# Substitutions in an antibody Fv directed at the TMED5 GOLD domain

A protein face built from β-strands poses a mixed chemical problem: acidic side chains lie beside hydrophobic ones, and a binder must cover the nonpolar surface without stranding charges or backbone groups away from water. The target here, the GOLD domain of mouse transmembrane emp24 domain-containing protein 5 (TMED5), presented such a face. All structures and outcomes below were computed, and none was measured experimentally.

Target sequence: KECFYQPMPLKASLEIEYQVLDGGELDIDFHLTSPEGRTLVFEQRKSDGVHTIETEDGDYMFCFDNTFSTISEKVIFFELIL

Starting Fv: VH: QVQLQESGPGLVKPSETLSLTCTVSGFSIEDSMLHWVRQAPGKGLEWLGVIILGIFERYNTPFTSRLTISVDTSKNQFSLKLSSVTAADTAVYYCARLRFLAFRHWGQGTLVTVSS VL: EIVLTQSPDFQSVTPKEKVTITCRASQSTDTIMHWYQQKPDQSPKLLIKHTDTLHSGIPSRFSGSGSGTDFTLTINSLEAEDAATYYCQQKYNLRYTFGQGTKLEIK

Modelled complex:
């Protein structure tokens, strides 16, 4: 499980893309959390995703979680547009 | 300004290797999903392959034995080599950049004719 | 492997009419569909991304919808400049596939 933080200002745009490039069934769990700790996106066992969020002021957390896979290492490509 | 531009010979003899280069500007070639797509005259679009430098490559199934894509960061270029060409490989060849799951930027295309 | 089948292959249309182009995937992939427009002697241009989102600068008369295996591109009031060939496109298993294309001409 790897988590990243992106600080954002009020009323801005956060666009997130991810793609699984290698590992097992080419799937990953993804979640995005607001500065207040609310889950905004939760996707399980997906090969890719694209999300656009209108932001509040604070740190957004997004995580790629492979804990459902006990021995598989995964390669993830991701990109942000602010 | 994001730009992609194909270059290479317009005529290639059967059984030889087709070589094309895409020169890019306005983005980092090192971190990009870089694709080749072709279109035979009067036909539809055909995806050929993708590279992310140092991370992975994937080629369309009919081309896995004949196609190589490579990147030269010092020249801001990525290249296509297609071996053992026939008349069926005559097409306009496009380089393209994928972002957010869609082909957002395309070169202008270059026609390659395979003929004796 | 995914095969994308568009319908129709060709359509002659009158300005201001509504045009619908369909794209059927050979299997459901839980994936998104993209649409491109290509005018003669030009590179393809992205129209609709992520099934239903207009790309920047694309007129609102274009729209997209669909899920599972069935996807649709709609032009709500056709203009003469919309005469072109349209392609759907999808990714599956890190391979990219285009539909065979739909050519629209003006009557």
């Amino acid at each position: 499980k790897e988590c990243f933080y992106q600080p954002m200002p009020l009323k801005a745009s956060l666009e997130i893309e991810y793609q699984v490039l290698d590992g097992g069934e080419l799937d990953i769990d993804f979640h995005l959390t607001s500065p207040e700790g609310r889950t905004l996106v939760f996707e399980q066992r997906k090969s890719d995703g694209v999300h656009t969020i209108e932001t509040e002021d604070g740190d957004y957390m997004f995580c790629f979680d492979n804990t459902f896979s006990t021995i598989s290492e995964k390669v993830i490509f991701f990109e942000l547009i602010l | 300004q994001v730009q992609l531009q194909e270059s290479g010979p317009g005529l290639v003899k059967p059984s030889e290797t087709l070589s094309l280069t895409c020169t890019v500007s306005g983005f980092s070639i090192e971190d990009s999903m870089l694709h080749w797509v072709r279109q035979a005259p009067g036909k539809g679009l055909e995806w050929l392959g993708v590279i992310i430098l140092g991370i992975f490559e994937r080629y369309n199934t009919p081309f896995t034995s004949r196609l190589t894509i490579s990147v030269d960061t010092s020249k801001n270029q990525f290249s296509l080599k297609l071996s053992s060409v026939t008349a069926a490989d005559t097409a306009v060849y496009y380089c393209a950049r994928l972002r957010f799951l869609a082909f957002r930027h395309w070169g202008q295309g270059t026609l390659v004719t395979v003929s004796s | 492997e995914i095969v994308l089948t568009q319908s129709p292959d060709f359509q002659s249309v009158t300005p201001k009419e509504k045009v619908t182009i369909t794209c059927r995937a050979s299997q459901s992939t839980d994936t998104i569909m993209h649409w491109y427009q290509q005018k003669p002697d030009q590179s393809p241009k992205l129209l609709i991304k992520h099934t239903d989102t207009l790309h920047s600068g694309i007129p609102s008369r274009f729209s997209g919808s669909g899920s599972g295996t069935d996807f649709t591109l709609t032009i709500n009031s056709l203009e003469a400049e919309d005469a072109a060939t349209y392609y759907c496109q999808q990714k599956y298993n890190l391979r990219y596939t285009f539909g065979q294309g739909t050519k629209l001409e003006i009557k």

Binder residues are labelled heavy or light, and numbering is sequential along each chain rather than by an antibody scheme.

## CDR-H3 and CDR-L1

Round 1 tested heavy Arg99Gln in CDR-H3, where the arginine formed a salt bridge with target Glu79 and lay against Ile81. The variant was predicted to be about as good a binder as the starting design, which was retained. Glutamine hydrogen-bonded to target Glu79 while heavy Arg97 took over the salt bridge, which may have compensated for the lost charge.

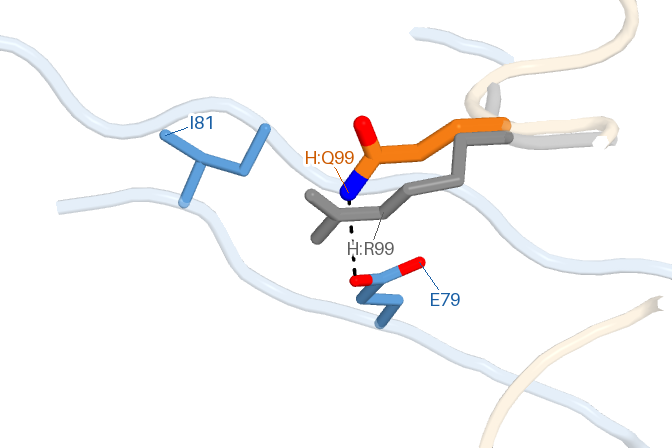
Heavy Arg99Gln is shown with the old side chain in gray, the new one in orange, and target Glu79 and Ile81 in blue. Each close-up shows one of several predicted models, with close polar atoms joined by dashes; the text follows the consensus of the predictions, so the two can differ.

Round 2 introduced light Ile32Tyr at a CDR-L1 position that had no persistent target contact. The variant was predicted to gain affinity and became the best design so far. Tyrosine rested on target Gly49 and hydrogen-bonded to the Val50 backbone, while light Thr31 bonded to target Asp48. The longer aromatic side chain probably reached backbone left accessible beside the glycine.

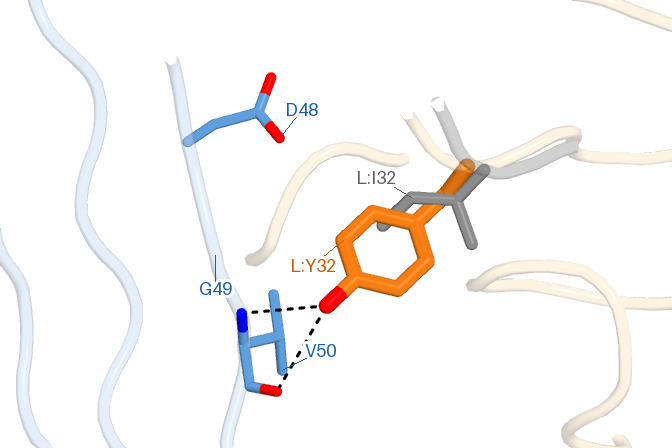
Light Ile32Tyr is shown with target Asp48, Gly49 and Val50.

## The flanking hydrophobic contacts

Round 3 combined heavy Met33Asn + heavy Ile52Val + light Asn93Phe. The methionine (CDR-H1) and isoleucine (CDR-H2) lay against target Phe77, and the asparagine (CDR-L3) grazed target Leu26. The modelled complex bound less tightly than the best design so far. Heavy Asn33 hydrogen-bonded to target Gln19 and light Phe93 met target Leu26, but both Phe77 contacts disappeared. Uncovering that ring was a plausible cost, although no substitution was isolated.

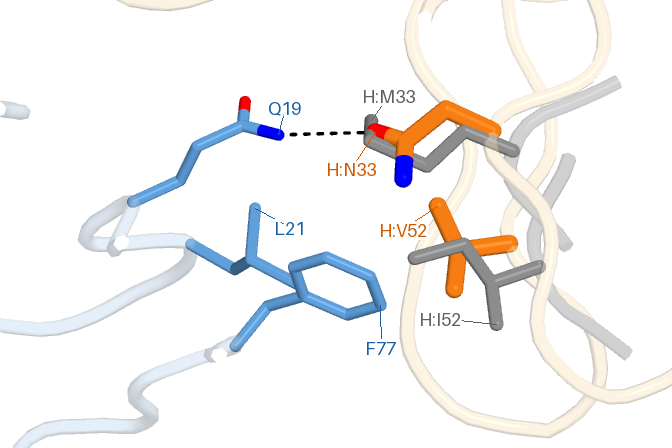
Heavy Met33Asn + heavy Ile52Val are shown with target Gln19, Leu21 and Phe77.

Round 4 changed only the asparagine grazing target Leu26, through light Asn93Val. The variant was a worse predicted binder and was discarded. Valine made similarly marginal contact, and light Tyr32 shifted from target Gly49 to Val50. These contacts did not clearly explain the loss.

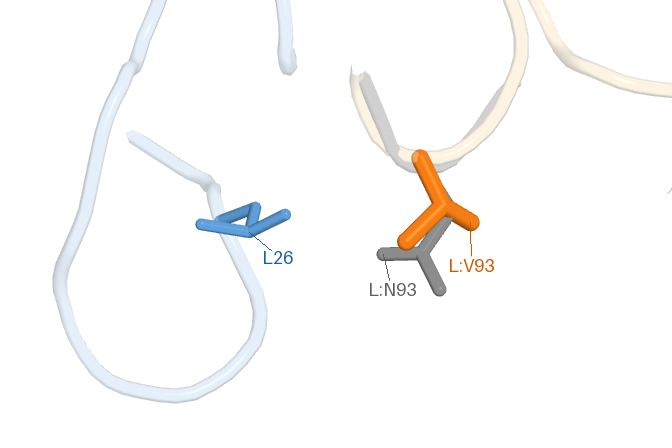
Light Asn93Val is shown with target Leu26.

Round 5 paired heavy Arg58Met + light His50Ile. The CDR-H2 arginine skimmed target Leu21, and the CDR-L2 histidine rested on target Val50. The variant was expected to lose affinity and was not kept. Light Ile50 still reached target Val50, but heavy Met58 had no lasting contact, heavy Phe100 left target Ile16 and Glu79, and light Thr31 lost its hydrogen bond. Either substitution might have disturbed neighboring loops.

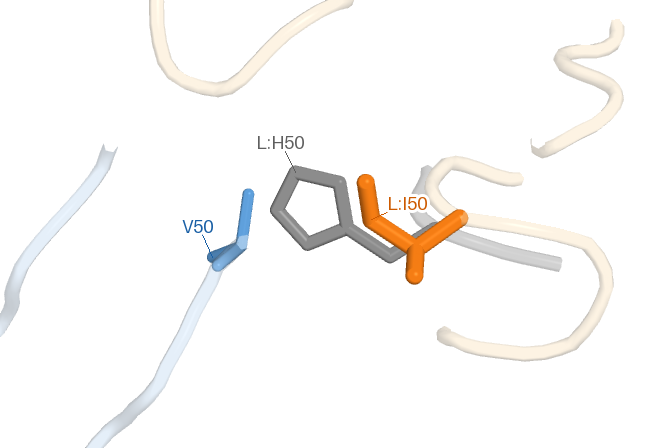
Light His50Ile is shown with target Val50.

## CDR-H3 and CDR-L3 across the strands

Round 6 tested heavy Arg99Ala, replacing the salt-bridge partner of target Glu79. The computed complex bound about as tightly as the best design so far, which stayed unchanged. Alanine scarcely reached target Glu79, which gained a backbone hydrogen bond with heavy Phe100. The arginine therefore appeared dispensable, perhaps because desolvation offset its electrostatic attraction.

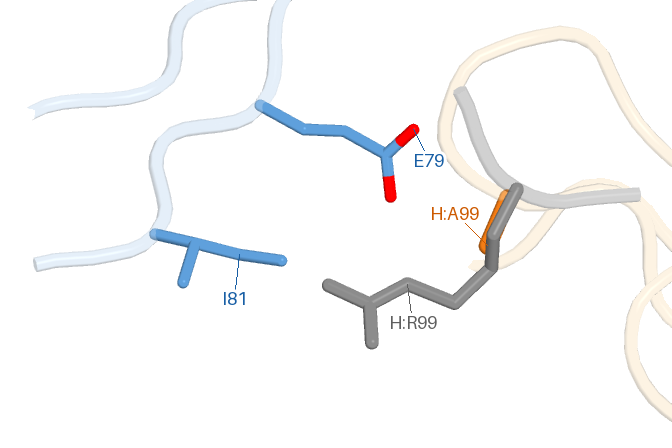
Heavy Arg99Ala is shown with target Glu79 and Ile81.

Round 7 examined heavy Phe100Leu in CDR-H3, where the ring spanned target Glu15, Ile16, Glu17, Val50, Glu79 and Ile81. By prediction, the variant was probably a worse binder, and it was set aside. Leucine touched target Val50 and Ile81 and made a backbone hydrogen bond with Glu17. Its smaller footprint could account for a loss.

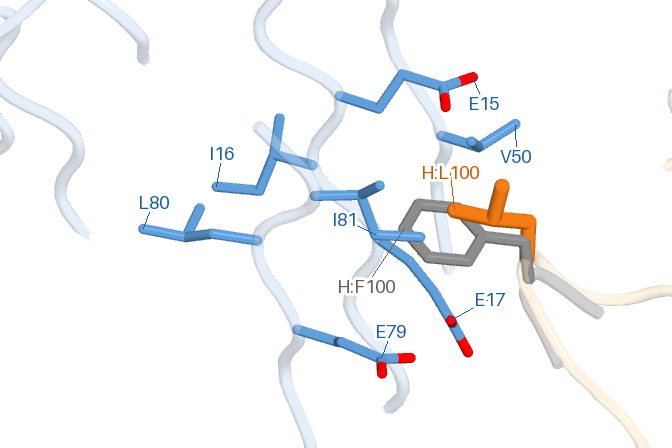
Heavy Phe100Leu is shown with target residues including Glu15, Glu17, Val50 and Ile81.

Round 8 combined heavy Ile52Val + light Tyr32Lys + light Leu94Asn. On the target, the isoleucine contacted Phe77, the tyrosine Gly49 and Val50, and the CDR-L3 leucine Leu21 and Leu26. The variant was predicted to lose a little affinity and was dropped. Valine hardly reached its partner and lysine made no stable contact, whereas light Asn94 hydrogen-bonded to the backbone of target Val20 and Leu21. Those bonds may have partly offset the lost packing.

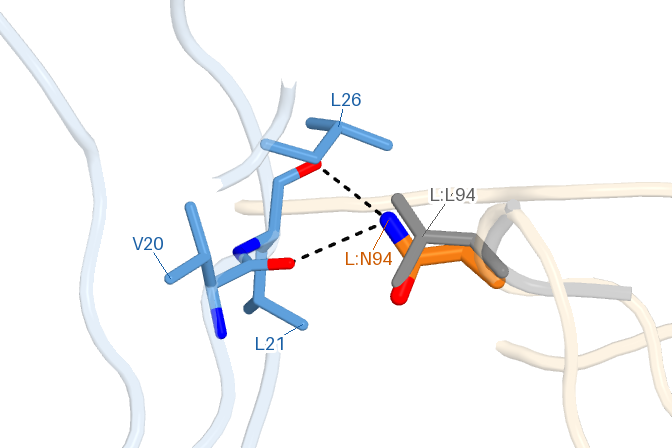
Light Leu94Asn is shown with target Val20, Leu21 and Leu26.

Round 9 introduced heavy Met33Ile + heavy Phe100Trp + light Lys91Asn. On the target, the methionine touched Phe77, the phenylalanine covered the strands around Glu17 and Ile81, and the CDR-L3 lysine hydrogen-bonded to Gln19 and paired with Asp48. The complex was predicted to bind far less tightly, and the variant was rejected. The Fv could not be placed reliably, so crowding by tryptophan and loss of the salt bridge remained conjectures.

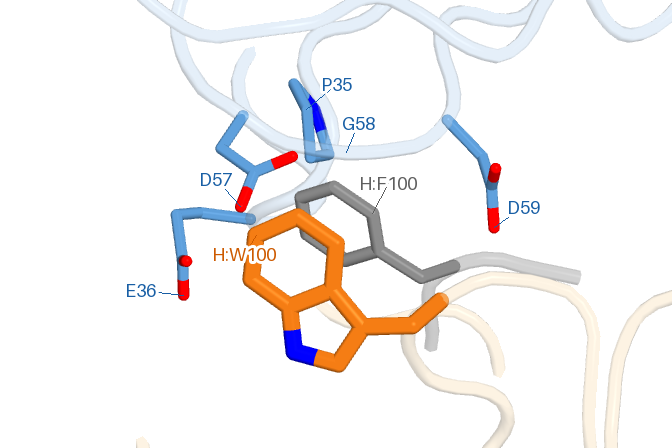
Heavy Phe100Trp is shown with target Pro35, Glu36, Asp57, Gly58 and Asp59, with the earlier binder superposed on the new pose.

Round 10 paired heavy Phe100Leu + light Leu94Asn, replacing the ring across the strands and the leucine against target Leu21 and Leu26. The variant was computed to be about as good a binder as the best design so far and did not replace it. Heavy Leu100 contacted target Glu15, Glu17, Val50 and Ile81, and light Asn94 again bonded to the target backbone. Comparison with round 7 suggested that the asparagine compensated for the missing ring.

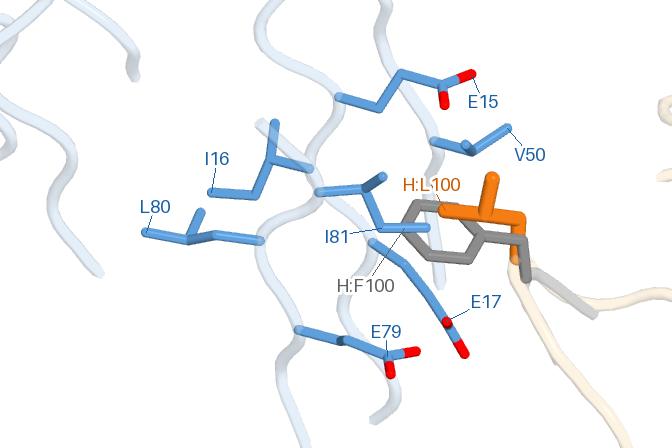
Heavy Phe100Leu is shown with target residues including Glu15, Glu17, Val50 and Ile81.

Round 11 tested heavy Leu101Tyr in CDR-H3, where the leucine sat among target Glu17, Gln19, Asp48 and Val50. The variant was predicted to lose a great deal of affinity and was discarded. No dependable binding geometry emerged, possibly because a rigid phenol could not fit the space that leucine occupied.

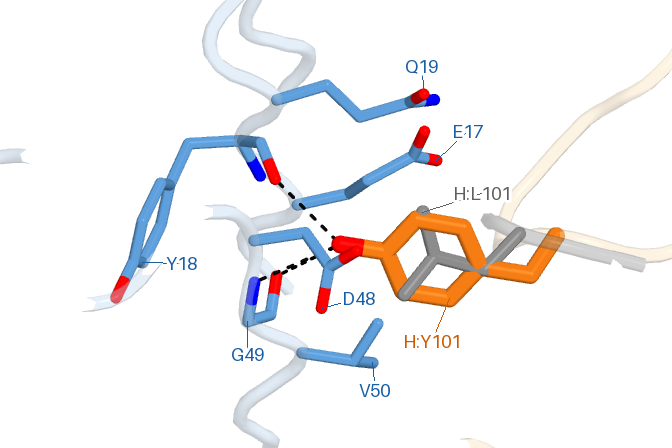
Heavy Leu101Tyr is shown with target residues including Glu17, Gln19, Asp48 and Val50.

Round 12 combined heavy Arg99Gln + heavy Phe100Leu + light Leu94Asn, altering the contacts with target Glu79, the strands around Ile81, and Leu21 and Leu26, respectively. The modelled complex bound slightly more tightly, and all three were carried forward. Heavy Gln99 hydrogen-bonded to target Glu79 and touched Ile81, heavy Arg97 supplied the salt bridge, and light Asn94 formed its backbone bonds, although light Tyr32 lost its own. Only the glutamine distinguished this variant from round 10, suggesting a small benefit that depended on context.

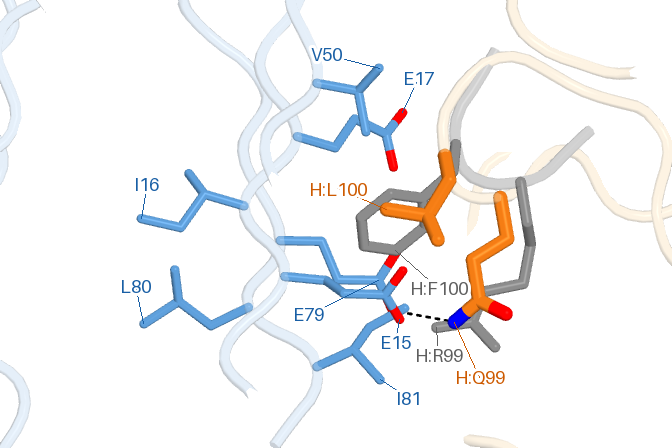
Heavy Arg99Gln + heavy Phe100Leu are shown with target residues including Glu17, Val50, Glu79 and Ile81.

## The light-chain rim and the acidic contacts

Round 13 introduced light Thr51Asp + light Asn93Arg. The CDR-L2 threonine had no regular target contact, while the asparagine now leaned on target Leu26. The variant was a slightly better predicted binder and became the best design so far. Light Arg93 kept that contact and light Asp51 stayed clear of the target, leaving the gain unexplained by contacts and unassigned to either substitution.

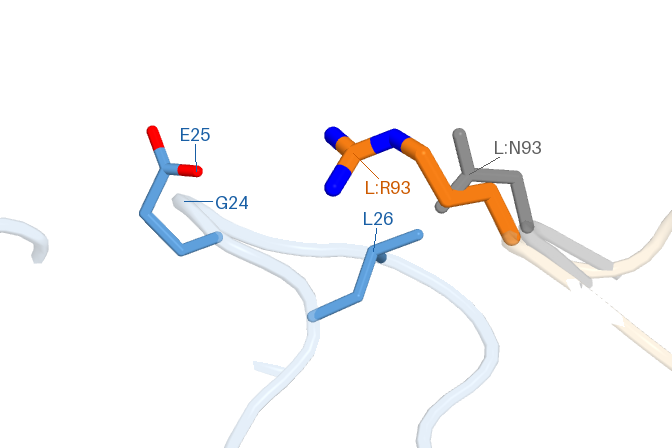
Light Asn93Arg is shown with target Gly24, Glu25 and Leu26.

Round 14 paired heavy Gln99Arg + light Tyr32Leu. The glutamine engaged target Glu79 and Ile81, and the tyrosine covered target Gly49 and Val50. The variant was expected to lose affinity and was not adopted. Arginine restored its salt bridge, but leucine only brushed target Val50, and heavy Leu101 left target Gly49. Given the earlier tolerance at heavy position 99, removal of the tyrosine seemed the likelier cause, though it was not tested separately.

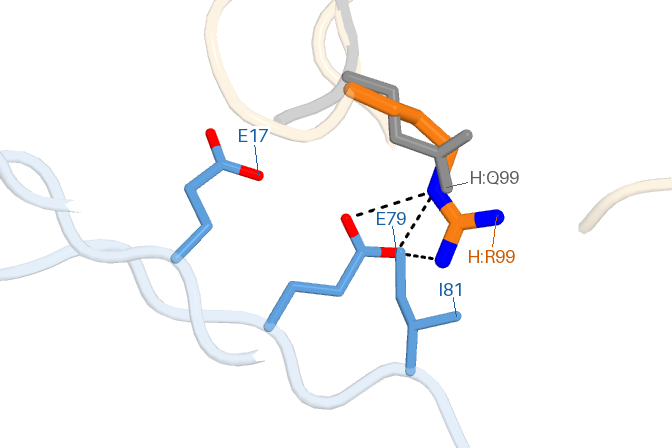
Heavy Gln99Arg is shown with target Glu17, Glu79 and Ile81.

Round 15 examined light Thr31Arg in CDR-L1, where the threonine only just reached target Ser47 and Asp48. The computed complex bound about as tightly as the best design so far, which was retained. Arginine formed a salt bridge with target Asp48 and bonded to its backbone, but also approached target Lys46. Repulsion between the positive charges may have cancelled the benefit.

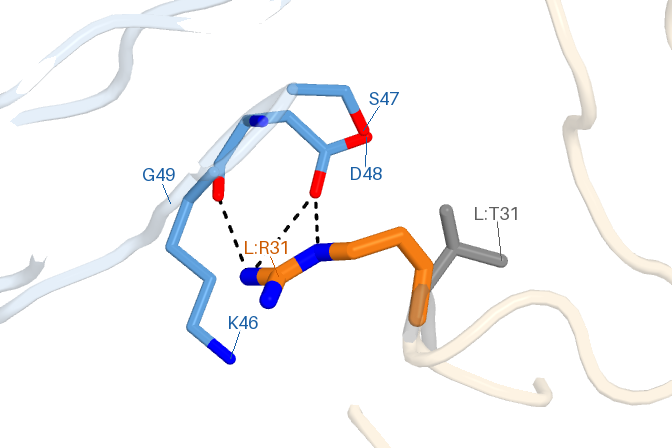
Light Thr31Arg is shown with target Lys46, Ser47, Asp48 and Gly49.

## The whole interface

The overall best design came from round 13 and was predicted to bind far better than the starting Fv. It carried heavy Arg99Gln + Phe100Leu and light Ile32Tyr + Thr51Asp + Asn93Arg + Leu94Asn.

Final Fv: VH: QVQLQESGPGLVKPSETLSLTCTVSGFSIEDSMLHWVRQAPGKGLEWLGVIILGIFERYNTPFTSRLTISVDTSKNQFSLKLSSVTAADTAVYYCARLQLLAFRHWGQGTLVTVSS VL: EIVLTQSPDFQSVTPKEKVTITCRASQSTDTYMHWYQQKPDQSPKLLIKHDDTLHSGIPSRFSGSGSGTDFTLTINSLEAEDAATYYCQQKYRNRYTFGQGTKLEIK

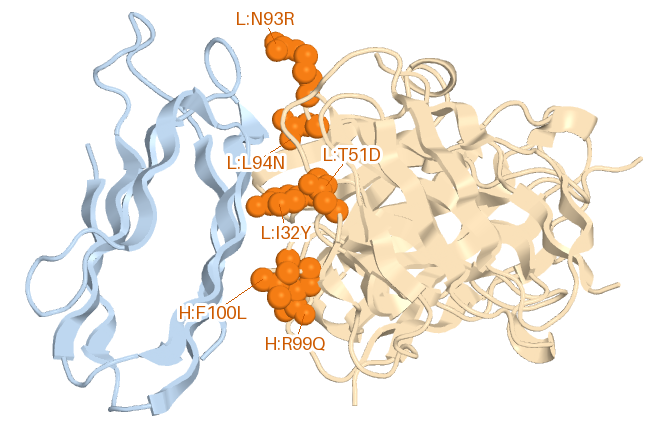
The final complex is shown with the target in pale blue, the Fv in pale orange and the substituted side chains as orange spheres.

The predictions favored leucine at heavy 101 in the center of the site and tyrosine at light 32 over target Gly49 and Val50. Heavy 100 suited a hydrophobic side chain, with leucine matching phenylalanine when light Asn94 bonded to the backbone of target Val20 and Leu21. Heavy 99 needed no charge, and glutamine was slightly preferred in that setting. Combined substitutions gave weaker support for keeping heavy Met33 and Ile52 on target Phe77, light His50 on target Val50, and light Lys91 on target Gln19 and Asp48. The predictions argued against tyrosine at heavy 101, valine at light 93 and, less certainly, tryptophan at heavy 100, and they gave no reward for added positive charge beside target Lys46.